# Editing a minibinder against sigma-70

The target was RNA polymerase subunit sigma-70 from Zavarzinia.

Target sequence: MSAAAGTAVITALLPVLRRFARKLAGSAAEGDDLLQESCERMLKYLRRTPEAEIGRAWCYAVVRNCWVDLHRRRSRHAAFTRPLAEDEDIDSLHTINAPDLHFDDIWRHVDRLPPIHRETILLCCIEDLSSEEAAAVLDVPAGTVRSRLARAKLALADAIGVEVSHG

Starting binder: SDYAEDFKDYLKIMISIFKDIDPEVHEEIKEILAEFRKAKKELDDEELDRVVERFDARFNRLIRDFKEKQAENQ

Here is the predicted structure of the unmutated complex.
Amino acid sequence: MSAAAGTAVITALLPVLRRFARKLAGSAAEGDDLLQESCERMLKYLRRTPEAEIGRAWCYAVVRNCWVDLHRRRSRHAAFTRPLAEDEDIDSLHTINAPDLHFDDIWRHVDRLPPIHRETILLCCIEDLSSEEAAAVLDVPAGTVRSRLARAKLALADAIGVEVSHG
Amino acid sequence: SDYAEDFKDYLKIMISIFKDIDPEVHEEIKEILAEFRKAKKELDDEELDRVVERFDARFNRLIRDFKEKQAENQ
């Protein structure tokens, strides 16, 4: 594949990659920064390997790996700065007893998932990757993807007040 | 619009959750999503954002009915 063809693939995917980056990062501002860094990595790779075949799963992998790198840097800095999320989490918990769900409230529950569950929901439920495709993105066995997805879905079901029955 | 896209993706999450919980609810959420996708193709962004609330109300009635059935079975 030519570098021009690879750039066209990235460009065509930008709307879906932007939404993925924003949901993964937890805000529009952080997601847009993540997407910008990810696109720089994608273009650098295509410049170094112009005959490379790239596709949708590879682009998700680049965005996800960039996010992991940013989290590692921020985790080292977290020893020096207080996270804001602690107080917001307390206020969010009272919505479990609401009579109706608002779909914006569900996105707050997704944002509070452990990162390994959140990324799995995004790849499998929203981006429609198979367990095998998501496994390639996450560099884990497909069985690991299936178990993480099951746990993430249980956590979200619990958050919205739905009992899961295994009869 | 992002509003309508967030609602669509919400339904996709709910479809995945209910796949393992209740096959009838799972199929009904899929029908709601299919109708929403048709509206998304036919309506401009302003009209689509207004109908999101009607689709969300329909979804919430479905979930409320499901939760009531769960409570009756306890």

All structures and outcomes described here were computed, and none was measured.

## Helix 1 and the target's hydrophobic surface

The first mutant combined I17V in helix 1 with F66H in helix 3. Binder Ile17 had rested against target Lys153 and Leu156, and binder Phe66 against target Val162. The pair was predicted to be tolerated, without gain, so the starting binder remained the working design. Both replacements kept those partners, which may explain the tie, and the valine also reached target Ala157.

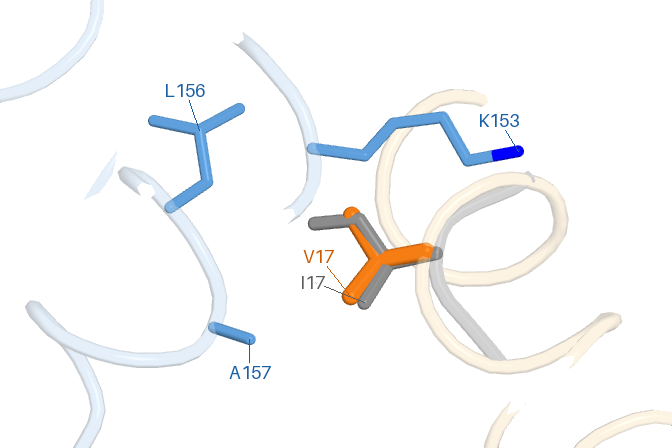
I17V near target Lys153, Leu156 and Ala157, with the old side chain gray, the new one orange and the target blue. Each close-up shows one of several predicted models, with close polar atoms joined by dashes; the text counts only contacts that most of the models share.

D2Q, F7K and M14V altered helix 1 residues that had, respectively, formed a salt bridge with target Arg22, touched target Phe103, and met target Ile106 and Ile160. This mutant was predicted to be severely damaging. The glutamine and valine made no lasting contact, while the lysine brought a charge against Phe103. Any of these changes could have contributed.

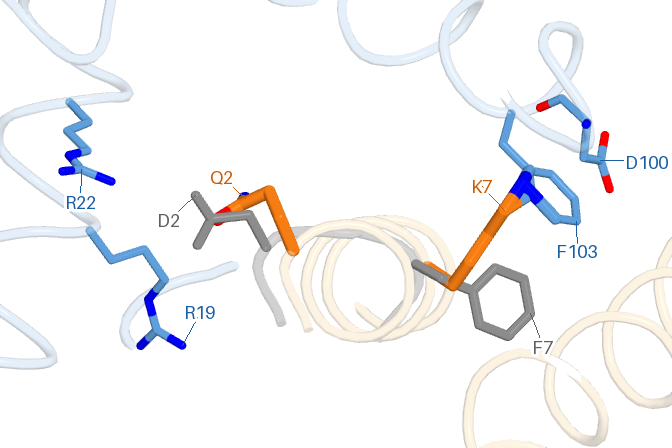
F7K and D2Q with target Arg19, Arg22 and Phe103.

F7Q and F66N replaced the binder's rings on target Phe103 and Val162 with polar amides. The predicted damage was large. The glutamine still met Phe103, but the asparagine only grazed Val162, and binder Tyr3 left Phe103. Poorer cover of both hydrophobic patches was a plausible cause.

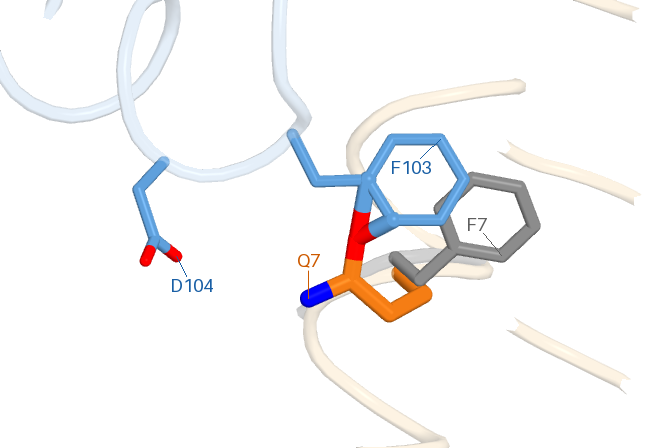
F7Q beside target Phe103 and Asp104.

Next came D6W, F7V and I17Y. Binder Asp6 had paired with target Arg19 and Lys23, while the other two residues had lain against target Phe103 and Leu156. Together, the edits were predicted to be highly damaging. The binder shifted, with the tryptophan on target Trp107, the valine on Phe103 and the tyrosine on target Ala157 and Val162. The larger rings apparently could not compensate for the disrupted salt bridges and packing.

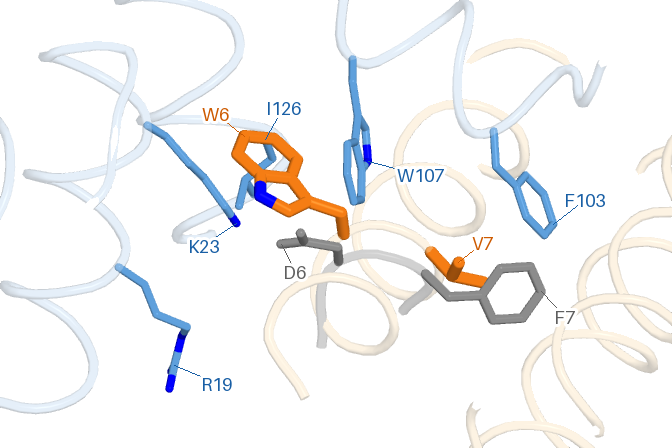
D6W and F7V among target Arg19, Lys23, Phe103 and Trp107.

D9E, I17R and I63K were tried together. Binder Asp9 had contacted target Arg19, Trp107 and Ile126, binder Ile17 had met target Lys153 and Leu156, and binder Ile63, in helix 3, had brushed target Leu101. Heavy damage was predicted. The binder docked differently, with the arginine at target Asn97 and Ala98 and the other new residues disengaged. Long, charged side chains may have fitted the original site poorly.

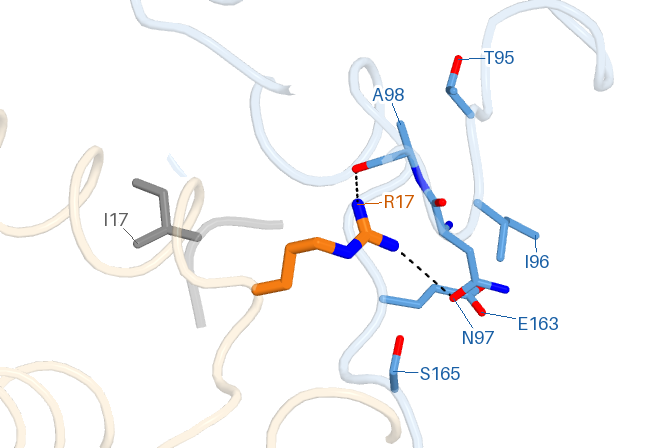
I17R near target Asn97 and Ala98, with the old binder laid onto the new pose.

## Backbone hydrogen bonds and their neighbors

F18H changed a helix 1 ring that had touched target Val162. Its companion, K67M, removed a helix 3 amine that had hydrogen-bonded to the backbone of target Ile160. The combination was predicted to be very damaging. The binder could not be placed reliably, so contacts offered no explanation.

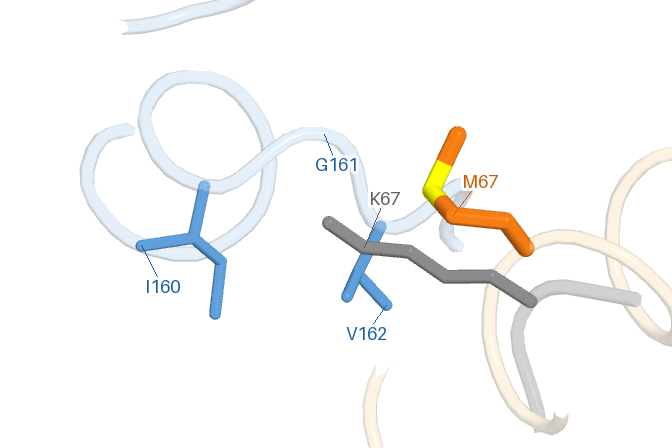
K67M near target Ile160, Gly161 and Val162, with the mutant laid onto the earlier design's pose.

Another mutant carried K12F in helix 1 with R64N and F66Y in helix 3. Binder Lys12 had bonded to target Asp128 and the backbone of target Ile126, while the arginine had paired with target Asp100 and the phenylalanine had covered target Val162. It too was predicted to be strongly damaging, leaving the working design unchanged. Binder Phe12 only skimmed target Cys125 and Ile126, the asparagine hydrogen-bonded to Asp100, and the tyrosine stayed on Val162. Lost salt bridges, including others to target Arg19 and Arg22, probably contributed.

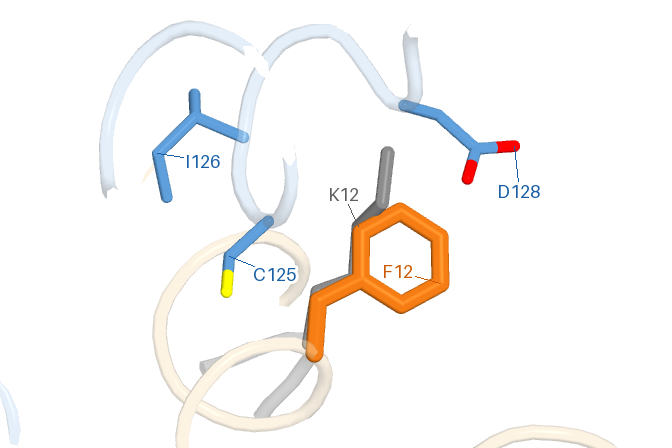
K12F beside target Cys125, Ile126 and Asp128.

## Around target Leu101, His102 and Phe103

D2I and Y10A in helix 1 came with V25T in helix 2. The aspartate had paired with target Arg22, the tyrosine had pressed against target Phe103 and Ile106, and the valine had lacked a stable target partner. Predicted to be advantageous, this mutant became the working design. The alanine kept both hydrophobic partners, the isoleucine scarcely reached Arg22, and the threonine stayed off the target. Binder Asp56 in helix 3 gained hydrogen bonds to target His102 and the Phe103 backbone. Removing the bulky ring may have let that helix settle closer, although no edit was tested alone.

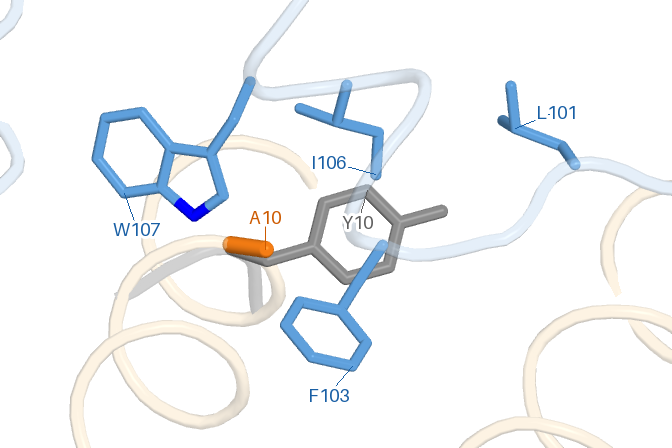
Y10A among target Leu101, Phe103, Ile106 and Trp107.

I63T changed an isoleucine now resting on target Leu101, and Q74E changed the binder's terminal glutamine, which had hydrogen-bonded to target Glu163. The prediction was neutral, and neither edit was kept. The threonine held on to Leu101, while the glutamate faced a like charge, perhaps at little cost on a flexible chain end.

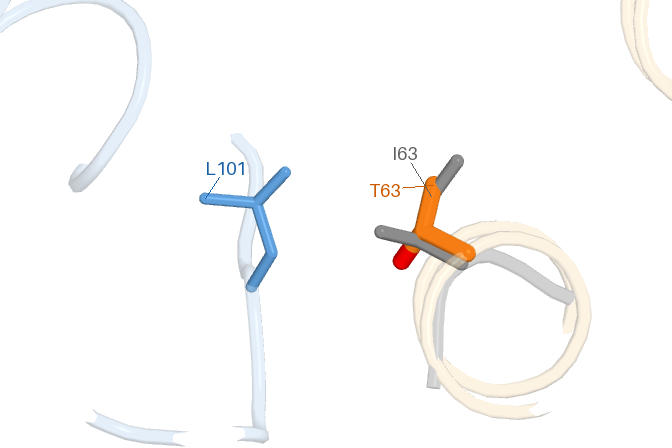
I63T beside target Leu101.

D9G removed the helix 1 side chain that had engaged target Arg19, Trp107 and Ile126, while N60S shortened a helix 3 residue lying against target Leu101 and His102. The pair was predicted to be advantageous and joined the working design. The glycine made only glancing contact, but the serine hydrogen-bonded to His102 and the Leu101 backbone. A small hydroxyl side chain may have suited this target loop, though the glycine's share was unresolved.

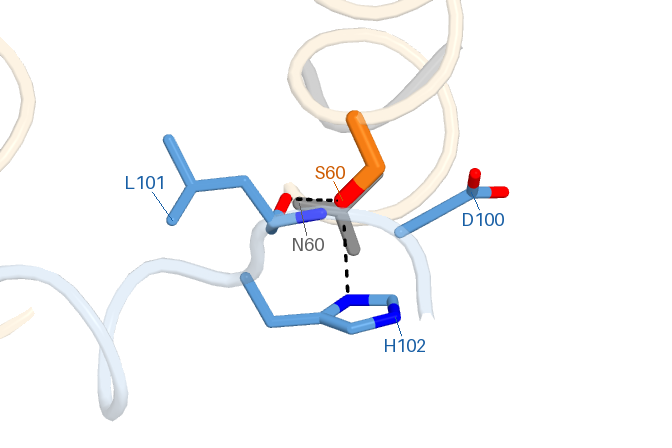
N60S with target Asp100, Leu101 and His102.

## The target's C-terminal loop and the rim of its Phe103 patch

F18M and Q74F replaced binder residues that had met target Val162 and Glu163, respectively. They were predicted to be tolerated but were not adopted. The methionine preserved the Val162 contact, as a flexible hydrophobic substitute might, and the lost terminal hydrogen bond seemed dispensable.

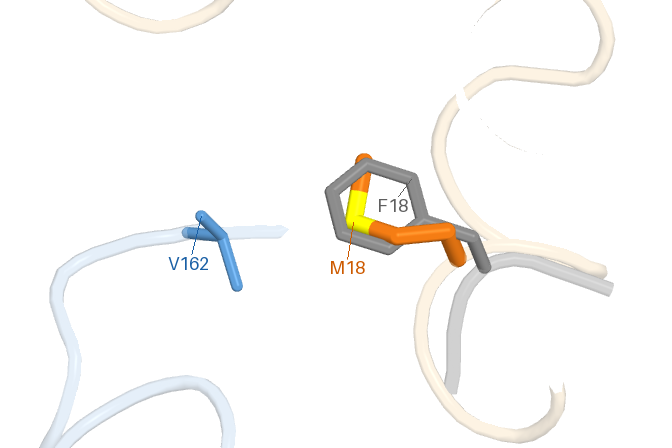
F18M beside target Val162.

F7A trimmed the binder's ring on target Phe103, and R64K exchanged the partner of target Asp100. With little change predicted, the working design stood. The lysine kept the salt bridge and the alanine still touched Phe103. Binder Leu11 and Phe55 took over from binder Tyr3 and Asp6 around that ring, possibly compensating.

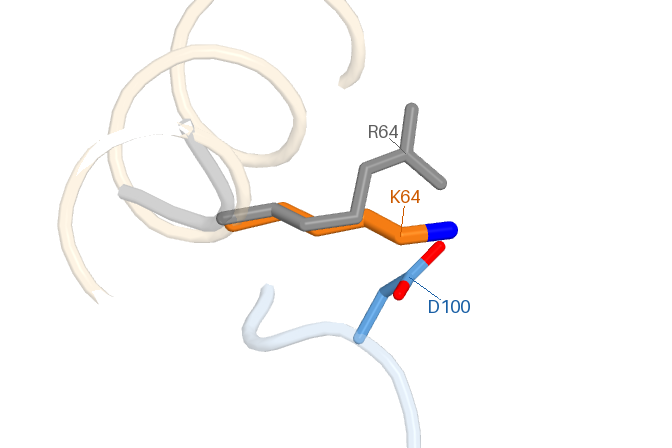
R64K beside target Asp100.

F7A was then paired with Q74N, again altering contacts with target Phe103 and Glu163. This mutant was also predicted to be tolerated and was set aside. The same repacking appeared, and the asparagine retained the hydrogen bond. Binder Phe7 thus seemed unnecessary, at least in this working design.

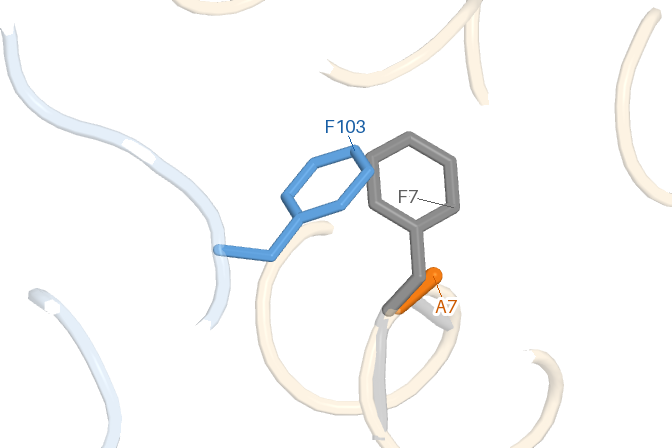
F7A beside target Phe103.

I63V shortened the binder residue on target Leu101, and K67E reversed the charge beside target Ile160 and Gly161. The edits were tolerated in the prediction, but not carried forward. The valine maintained its packing, the glutamate hardly reached the loop, and binder Gln70 let go of target Glu163. These outlying polar contacts apparently mattered little.

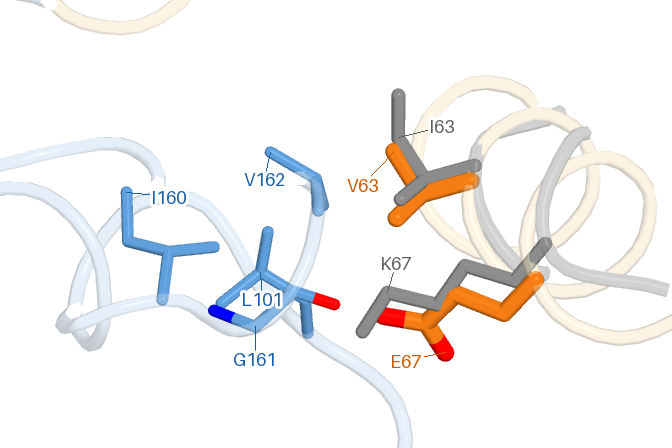
K67E and I63V with target Leu101, Ile160, Gly161 and Val162.

F7N and K67A replaced the binder's ring on target Phe103 and its amine at the target Ile160 backbone. The mutant was predicted to be damaging and was dropped. The alanine lost touch with the target. The asparagine stayed on Phe103, but binder Tyr3, Asp6 and Val52 withdrew as binder Leu11 and Phe55 moved in. Since F7A and K67E had been tolerated, a polar amide against Phe103 was the likelier, though unproven, cause.

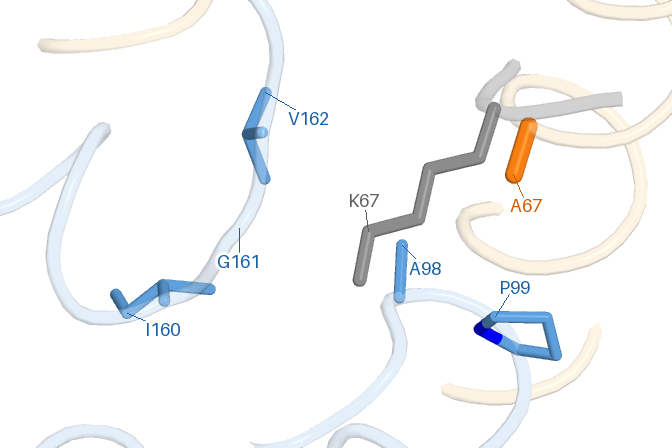
K67A near target Ile160, Gly161 and Val162.

## The whole interface

The best design carried D2I, D9G, Y10A, V25T and N60S, which together were predicted to be highly advantageous over the start.

Final binder: SIYAEDFKGALKIMISIFKDIDPETHEEIKEILAEFRKAKKELDDEELDRVVERFDARFSRLIRDFKEKQAENQ

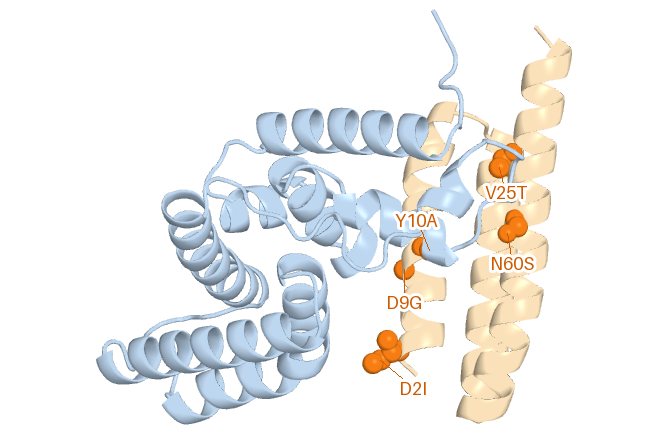
The final complex, with the target pale blue, the binder pale orange and side chains that differ from the start as orange spheres.

The predictions favored a nonpolar helix 1 face, with binder Ala10, Ile13 and Met14 covering target Phe103, Ile106, Trp107 and Ile126. Binder position 7 accepted phenylalanine or, in the improved design, alanine. Position 17 accepted isoleucine or valine, and position 18 phenylalanine or methionine. Small residues at binder positions 9, 10 and 60 accompanied the gains.

Around that core, the favored design had binder Asp56 and Ser60 hydrogen-bonding to target Leu101 through Phe103, an acid at binder position 6 facing target Lys23, and positive charges at binder positions 12 and 64 facing target Asp128 and Asp100. The predictions disfavored mutants that removed those salt bridges, made binder position 7 polar, or put tyrosine or arginine at position 17, although each such change was seen only alongside other edits.